The binder, an antibody Fv, covered a patch of loops, strands and a short helix on the non-heme iron oxygenase ferredoxin subunit of an Acidobacteriota bacterium. This surface set aliphatic side chains beside basic ones. All structures and outcomes below were computed predictions, not measurements.

Target sequence: MPFVPALPLSALPEGERVGIRLGGHEIVLFRVDGRIHAFEDRCPHLGARLSEVGHVRAGTVICVLHCAKFDLETGRVLAIPAEEDLVRFATRVVGGTIEVELGD

Starting binder: VH: EVQLVESGGGLVQPGGSLRLSCAASGFTSDIYIMHWVRQAPGKGLEWVASILLNYGIKSYADSVKGRFTISADTSKNTAYLQMNSLRAEDTAVYYCARLVLFDLEDFVSPAIAYWGQGTLVTVSS VL: DIQMTQSPSSLSASVGDRVTITCRASQSVSNFLAWYQQKPGSAPSLLIYSYSNLQSGVPSRFSGSRSGTDFTLTISSLQPEDFATYYCQQSPNALLLTFGQGTKVEIK

The predicted pose of the binder on its target:
């Protein structure tokens, strides 16, 4: 499973998020408490872009349009109306560059 | 404490324009979703428009699409409603309102937790 | 489009009465229904969110429930300050709101 360079760590300030296209995937990155969290950049049931309407609160990702709630660490669905987990990607920071492990 | 104060209402002729302001104080750094809701004299509540302040994502009731524009200036903690091509049926008290996402054990629930006191718009010859 | 049909449009009641107001959604909806109280000359205020959760400061005589597409606001023992108009409000998302037509609760 290769890690692919995504963007410089400096391009994602603490508490911010960014949507990127990487290896054919649409990915949202969140930087929270010095950690990078990566998910597919879409809410599973409605296709909204989490880079646009995703908000992090108390260890969760909230899609503010449909009030869906997901665990920040795992992407696991925590609240209706969503019924599917977010697709999560592993991340690391190497030489000041955020890298993402694309599964397939 | 959050307070919402509307201004800019008044008497205007049909076809005219008016700009409403909603000055907010005590904004949190959380999610900022503002609505305009109107109430014609002796009638019920009617949703008009909304904005997600941080991203400028907007929504409008069919009755006002193409005539009204919601906007915000976060540096002034102020939301606006630009009303063009006004009609007699637009006569109402206009409330600004802030929607809160209540965080419950198993879900997040949207509801309007804060309302201004309203500003009257009268569209008449 | 989801339509909310609120009933009754008005009712007369005495202090101490049990009052029940119903909102029916035109189709199956989420739990995102709120109830508001509006007194004459004032802005609405939030009573209940997510059909059954009381807003802070709302007396326990107010309660909300759901059965299918029917949502109910109940006042267990009506007080003088409860004579007002009540609205339900549904939101399929945070940028779209639909209000019921309102129920005016009057002194008998």
């Amino acid at each position: 499973m290769p890690f692919v360079p995504a963007l410089p760590l400096s391009a994602l300030p603490e508490g911010e998020r960014v949507g990127i296209r990487l290896g054919g995937h649409e990915i949202v990155l969140f930087r929270v408490d010095g950690r990078i969290h990566a998910f597919e950049d879409r809410c599973p049931h409605l296709g909204a872009r989490l880079s646009e309407v995703g908000h992090v609160r108390a260890g969760t990702v909230i899609c503010v349009l449909h009030c869906a709630k997901f665990d920040l660490e795992t992407g696991r669905v925590l609240a209706i109306p969503a019924e599917e987990d977010l697709v999560r990607f592993a991340t690391r920071v190497v030489g000041g560059t955020i890298e993402v492990e694309l599964g397939d | 404490e959050v307070q919402l104060v509307e201004s800019g209402g008044g008497l205007v002729q049909p076809g005219g324009s008016l700009r409403l302001s909603c000055a907010a104080s005590g904004f949190t750094s959380d999610i900022y979703i503002m609505h305009w809701v109107r109430q014609a004299p002796g009638k019920g509540l009617e949703w008009v428009a909304s904005i997600l302040l941080n991203y400028g994502i907007k929504s409008y009731a069919d009755s006002v699409k193409g005539r009204f524009t919601i906007s915000a200036d976060t540096s002034k903690n102020t939301a606006y409603l630009q009303m063009n091509s006004l009609r007699a049926e637009d006569t109402a008290v206009y409330y600004c309102a802030r929607l809160v996402l209540f965080d419950l054990e198993d879900f997040v629930s949207p509801a309007i937790a804060y309302w201004g006191q309203g500003t009257l718009v009268t569209v008449s010859s | 489009d989801i339509q909310m049909t609120q009933s009754p449009s008005s009712l007369s009641a005495s202090v101490g009465d049990r009052v029940t107001i119903t909102c029916r959604a035109s189709q199956s909806v989420s739990n995102f229904l709120a109830w508001y109280q509006q007194k004459p000359g004032s802005a609405p205020s939030l009573l209940i969110y997510s059909y059954s959760n009381l807003q802070s400061g709302v007396p326990s005589r107010f309660s909300g429930s759901r059965s299918g597409t029917d949502f109910t606001l109940t006042i267990s023992s009506l007080q003088p300050e409860d004579f007002a108009t009540y609205y339900c409000q549904q939101s399929p998302n945070a940028l779209l709101l639909t209000f019921g037509q309102g129920t005016k609760v009057e002194i008998k």

Numbering runs sequentially along each chain. Binder residues are marked heavy or light, and all others belong to the target. Each candidate was made from the baseline, the best design up to that point.

## Candidate 1

The mutations were heavy Y55→I, D103→N and L104→I. The tyrosine had hydrogen-bonded to and lain against R17, the aspartate had formed salt bridges with R57 and K69, and the leucine's backbone had bonded to K69.

Relative to the baseline, this candidate was predicted to bind worse. It could not be placed reliably, though removing a hydroxyl and a negative charge opposite basic residues was a plausible cause.

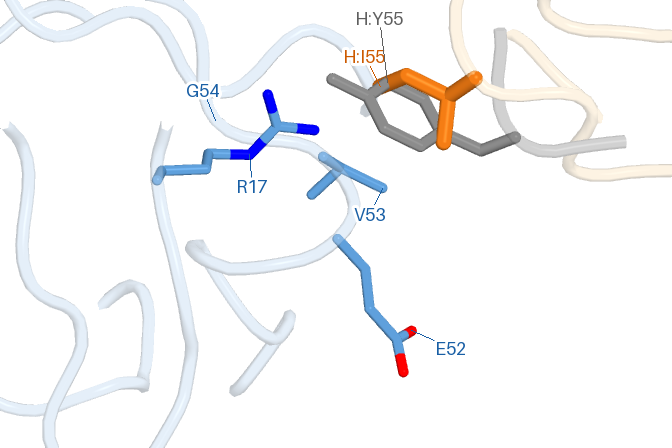
Heavy Y55→I near R17, E52 and V53, with the old side chain gray, the new one orange and the target blue. In every panel, a dashed line is a polar contact in that particular model; the text follows the consensus of the predictions, so the two can differ.

## Candidate 2

Heavy I31→N altered a residue resting on H55. Light F32→L and P92→S replaced a ring against C67 and P81 and a proline grazing H66.

The variant was predicted to bind less tightly than the baseline. Its position was also uncertain, so contacts offered no explanation.

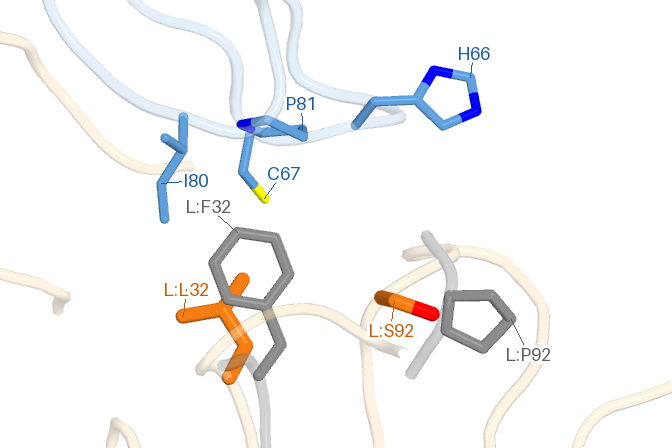
Light F32→L and P92→S, overlaid on the earlier design's pose, near H66, C67, I80 and P81.

## Candidate 3

Heavy Y55→R changed the partner of R17, while heavy A113→V and light L96→T changed residues without lasting target contact.

Together they preserved predicted binding and were not kept. The arginine still lay along R17, and heavy I57 gained contact with E52. That packing may have offset the closeness of like charges.

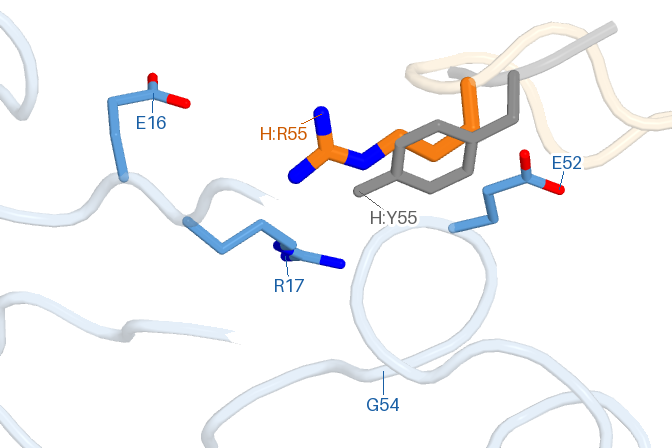
Heavy Y55→R beside E16, R17 and E52.

## Candidate 4

Heavy D103→E lengthened the acid paired with R57 and K69. Light A94→S added a hydroxyl where the main chain bonded to that of L65.

Predicted binding rose, and this became the baseline. The serine kept that bond and added one to the V64 backbone, while the glutamate paired with R57 alone. Heavy Y55 also reached V53, and heavy D106 bonded to I80, backbone to backbone. The added hydrogen bonds probably helped, though neither mutation was tested alone.

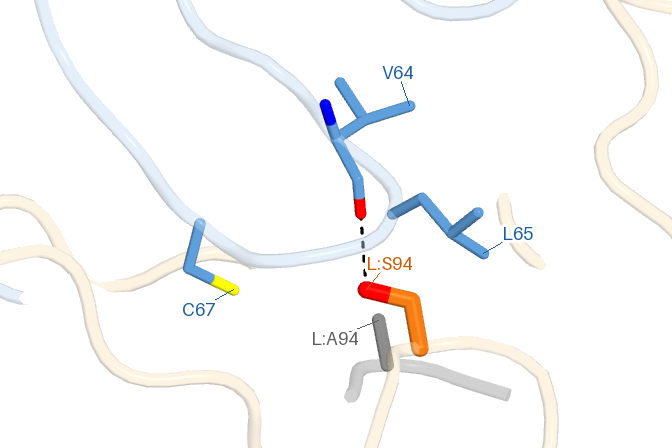
Light A94→S beside V64, L65 and C67.

## Candidate 5

Heavy D30→Y replaced a salt-bridge partner of R57, heavy L104→D a residue now without steady contact, and light F32→L the ring on C67.

Modelled binding was worse than the baseline's. The tyrosine lay on H55 and R57, the aspartate's backbone bonded to K69, and the leucine lost touch with the target. Heavy Y55 traded V53 and H55 for a bond to R17. Packing may have been a poor substitute for charge pairing at R57.

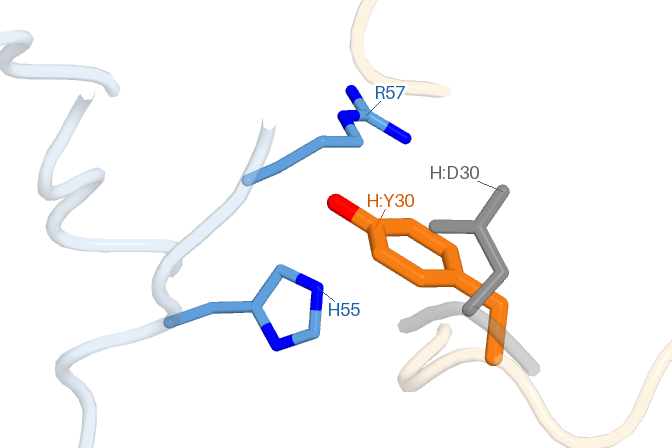
Heavy D30→Y beside H55 and R57.

## Candidate 6

The mutations were heavy N54→D, Y55→R and F107→R. The asparagine had only brushed R17, and the phenylalanine had rested on I80. The tyrosine had bonded to H55 and touched R17, E52, V53 and V64.

This variant was predicted to bind far more tightly and became the baseline. Heavy D54 formed a salt bridge with R17 and a hydrogen bond to H55. Heavy R55 bonded to the R17 and S51 backbones and lay on E52, while heavy R107 stayed on I80. Since heavy Y55→R had brought no gain in candidate 3, the acid seemed a likely contributor, perhaps also easing repulsion between the arginines.

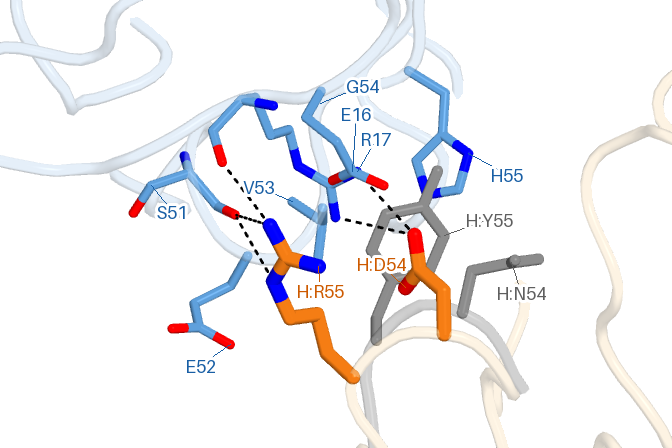
Heavy N54→D and Y55→R near R17, S51, E52 and H55.

## Candidate 7

Light F32→Y added a hydroxyl to the ring on C67. Light S94→D replaced the serine bonded to the V64 and L65 backbones.

The pair loosened predicted binding. The tyrosine exchanged C67 for a bond to the I80 backbone, and the aspartate kept the L65 bond but only packed against V64. A carboxylate cannot donate a hydrogen bond to a backbone carbonyl, which may have contributed.

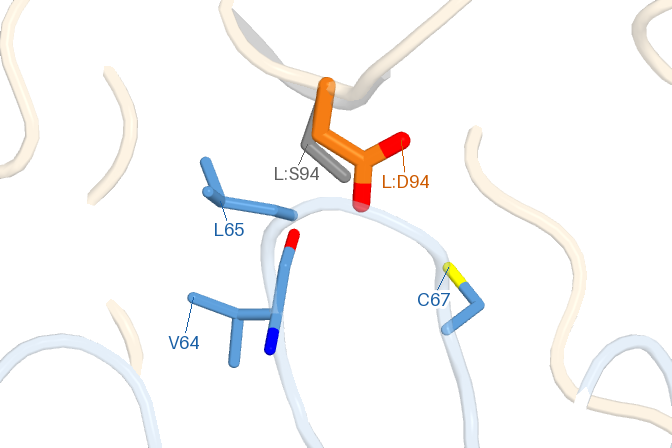
Light S94→D beside V64, L65 and C67.

## Candidate 8

Heavy D30→F, I57→V and D106→T changed, respectively, a salt-bridge partner of R57, a contact with E52 and the residue bonded to the I80 backbone.

Predicted binding fell against the baseline. The phenylalanine lay on H55, the shorter valine scarcely reached E52, and the threonine kept the backbone bond. Heavy Y32 took over H55 and V64 from heavy I31 and L52. The lost salt bridge was again a suspect.

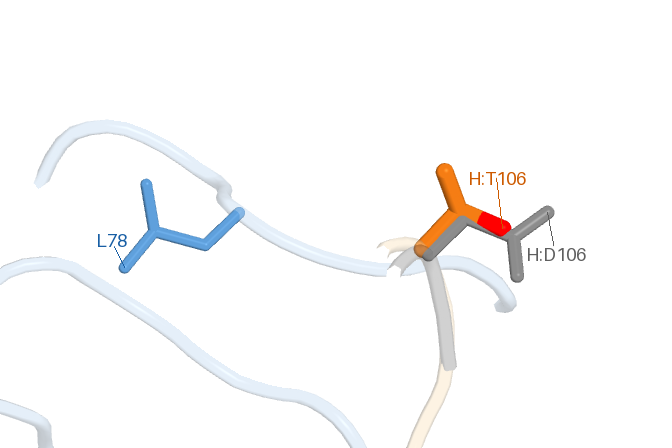
Heavy D106→T near L78.

## Candidate 9

Heavy I33→W enlarged a residue that just reached V64, and heavy L101→E put a charge on one packed against it.

This candidate was expected to bind far worse than the baseline, and no dependable pose emerged. Crowding by tryptophan or burial of an acid against valine could have been responsible.

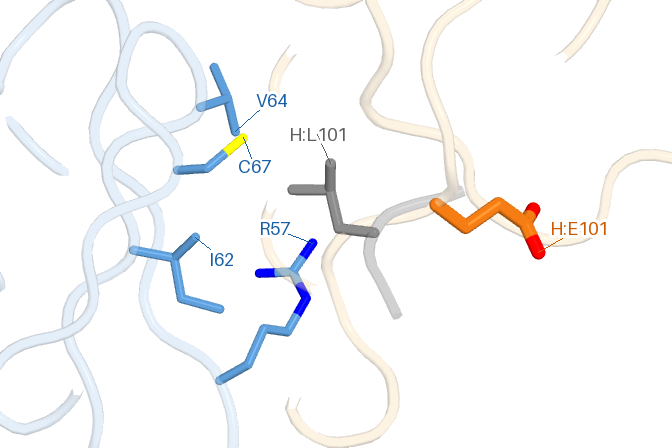
Heavy L101→E near R57, I62, V64 and C67.

## Candidate 10

Heavy L52→I changed a contact with V64, heavy D54→R reversed the charge facing R17 and H55, and light S94→A removed the hydroxyl bonded to the V64 backbone.

The variant was predicted to bind far less tightly. The arginine found no stable partner, the isoleucine only skimmed V53, V64 and L65, and the alanine held L65 alone. Heavy R55 shifted a backbone bond from R17 to E52. Losing the polar bonds to R17, H55 and V64 probably all played a part.

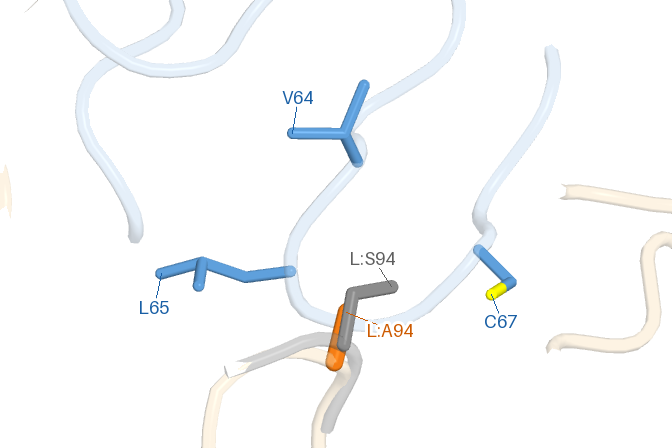
Light S94→A beside V64, L65 and C67.

## Candidate 11

Light N31→E changed a residue grazing I80, and light F32→L again replaced the ring on C67.

The mutations left predicted binding about level, and the baseline stayed. Neither new side chain held the target, suggesting that the ring's contact was dispensable in this setting.

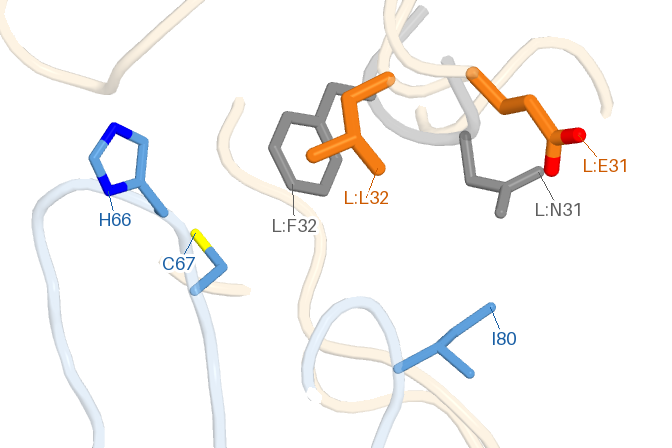
Light N31→E and F32→L near H66, C67 and I80.

## Candidate 12

Heavy L101→I moved the branch point of a side chain on V64, and light F32→L replaced the ring on C67.

Predicted binding dropped. The isoleucine still touched V64, and the leucine had no lasting contact. Because candidate 11 had tolerated light F32→L, a poorer fit of the β-branched isoleucine was the likelier cause.

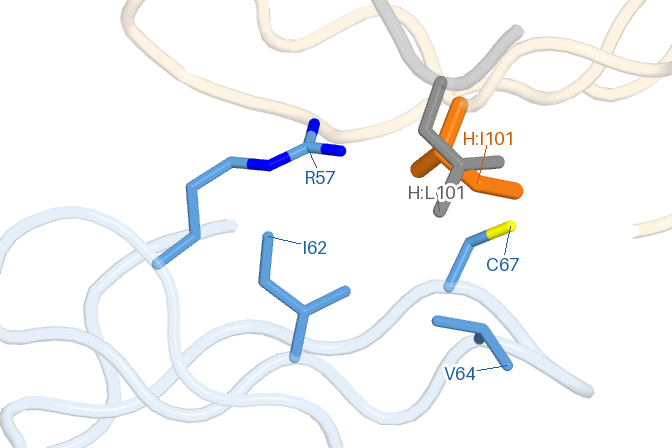
Heavy L101→I near R57, I62, V64 and C67.

## Candidate 13

Heavy I33→F enlarged the residue just short of V64. Light S94→N replaced the serine bonded to the V64 and L65 backbones.

This candidate was predicted to bind better and became the baseline. The phenylalanine packed on V64, and the asparagine, also a hydrogen-bond donor, kept the serine's contacts. Heavy Y32 replaced heavy I31 and L52 on H55 and V64. Phenylalanine may have filled a space too small for tryptophan.

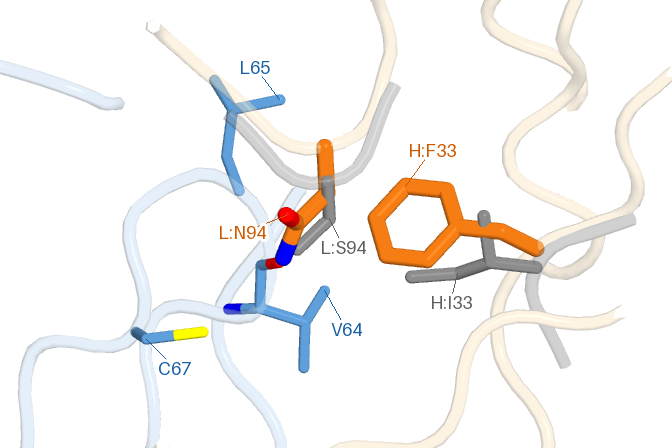
Heavy I33→F and light S94→N near V64, L65 and C67.

## Candidate 14

Heavy D54→G removed the acid engaging R17 and H55. Heavy R55→Y replaced the arginine on E52 and the S51 backbone.

The variant was expected to bind far less tightly. The tyrosine bonded to R17 and touched E52, but the glycine held nothing. Heavy D30 gained a bond to H55, while heavy Y32 left V64 and heavy I57 left E52. As in candidate 10, a large predicted loss accompanied removal of the R17 salt bridge.

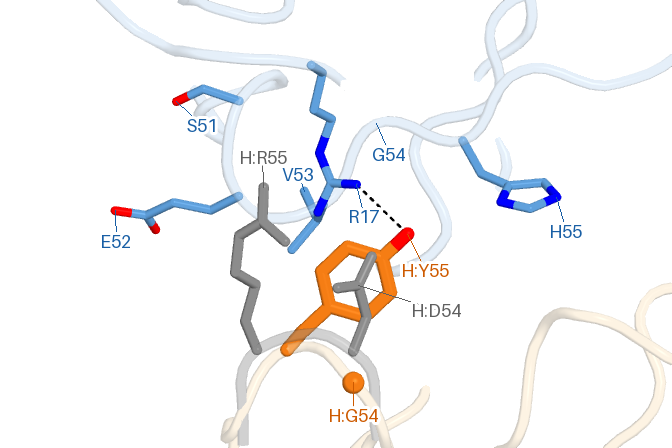
Heavy D54→G and R55→Y near R17, S51, E52 and H55.

## Candidate 15

Heavy D106→E lengthened the residue bonded to the I80 backbone. Light N31→H and P92→E changed residues that brushed I80 and H66, respectively.

The set tightened predicted binding and became the baseline. Heavy E106 kept the backbone bond, light H31 packed on I80, and light E92 skimmed L46, L65 and H66. Light N93 also gained H66. Fuller packing around I80 and H66 may have explained the gain.

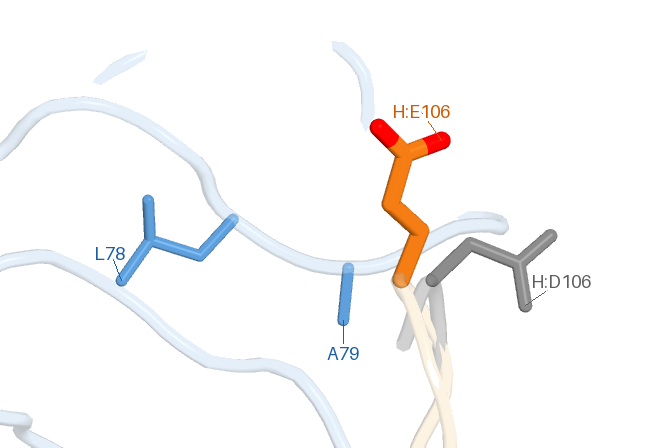
Heavy D106→E near L78 and A79.

## Candidate 16

Heavy V108→P, heavy P110→I and light F32→Y all changed residues on C67. The valine had also touched K69, and the phenylalanine P81.

Predicted binding fell sharply. The proline lay on C67 and A79, the isoleucine stayed on C67, and the tyrosine moved to H66. Light N94 gained a bond to the L65 backbone, but heavy L101 lost V64, heavy E106 lost I80 and light N93 lost L65. Relocating a proline probably reshaped the heavy chain's third binding loop.

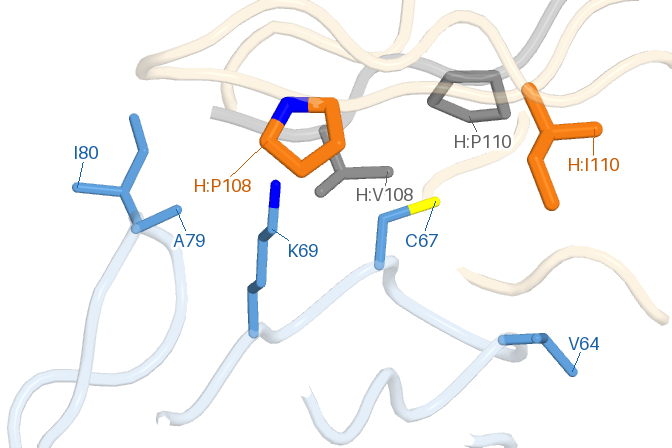
Heavy V108→P and P110→I near V64, C67, K69, A79 and I80.

## Candidate 17

Heavy F33→K replaced the ring on V64, light F32→I the ring on C67 and P81, and light N93→R a contact with L65 and H66.

Relative to the baseline, this candidate was predicted to bind far worse. Its pose was unresolved, but positive charges beside V64 and L65 plausibly suited that nonpolar surface poorly.

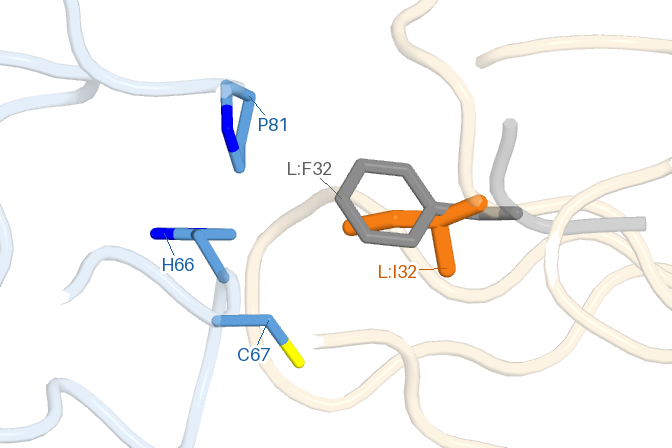
Light F32→I near H66, C67 and P81.

## Candidate 18

Heavy D30→Y replaced an acid paired with R57, heavy Y32→H a ring on H55 and V64, and light F32→G the ring on C67 and P81.

The variant was predicted to bind less tightly. The tyrosine lay on H55, the histidine kept both contacts and bonded to H55, and the glycine touched nothing. Heavy L52 regained V64, but light H31 slid from I80 to C67 and light N93 left H66. The missing salt bridge and light-chain rearrangement may both have counted.

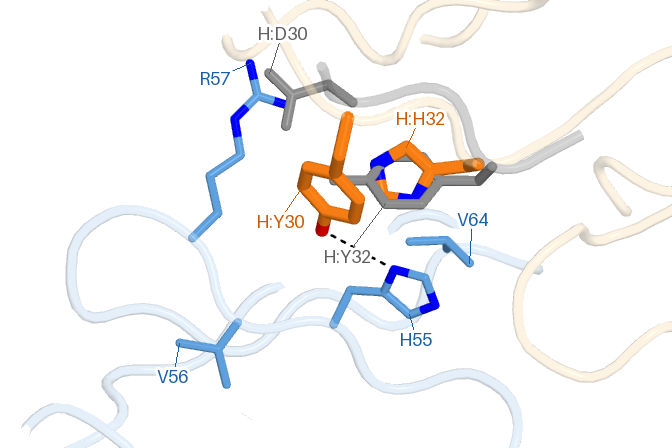
Heavy D30→Y and Y32→H near H55, R57 and V64.

## The resulting design

Candidate 15 was the best overall, with a confidently modelled interface and far better predicted binding than the start. It carried heavy I33→F, N54→D, Y55→R, D103→E, D106→E and F107→R, with light N31→H, P92→E and A94→N.

Final binder: VH: EVQLVESGGGLVQPGGSLRLSCAASGFTSDIYFMHWVRQAPGKGLEWVASILLDRGIKSYADSVKGRFTISADTSKNTAYLQMNSLRAEDTAVYYCARLVLFELEERVSPAIAYWGQGTLVTVSS VL: DIQMTQSPSSLSASVGDRVTITCRASQSVSHFLAWYQQKPGSAPSLLIYSYSNLQSGVPSRFSGSRSGTDFTLTISSLQPEDFATYYCQQSENNLLLTFGQGTKVEIK

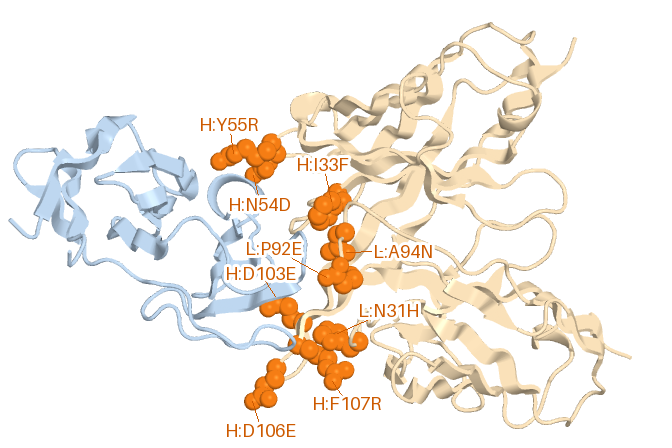
The final complex, with the target pale blue, the binder pale orange and side chains differing from the start as orange spheres.

## What the predictions favored

Most mutations came in groups, so individual preferences remained inferences. The predictions favored acids opposite the basic residues: heavy D54 for R17, heavy D30 for R57, and heavy E103 for R57 and K69. Heavy R55 suited the S51 and E52 region when accompanied by heavy D54.

Around V64 they favored well-fitted hydrophobic side chains, notably heavy F33 and L101, plus a neutral hydrogen-bond donor, serine or asparagine, at light 94. Heavy V108 and P110 covered C67, while I80 took a backbone bond from heavy 106 and packing from light H31 and heavy R107. Light F32 was replaceable in one setting, but no candidate that changed it improved.

The predictions argued against aromatics at heavy 30, loss of the acid at heavy 54, charge or excess bulk beside V64, and moving the proline at heavy 110.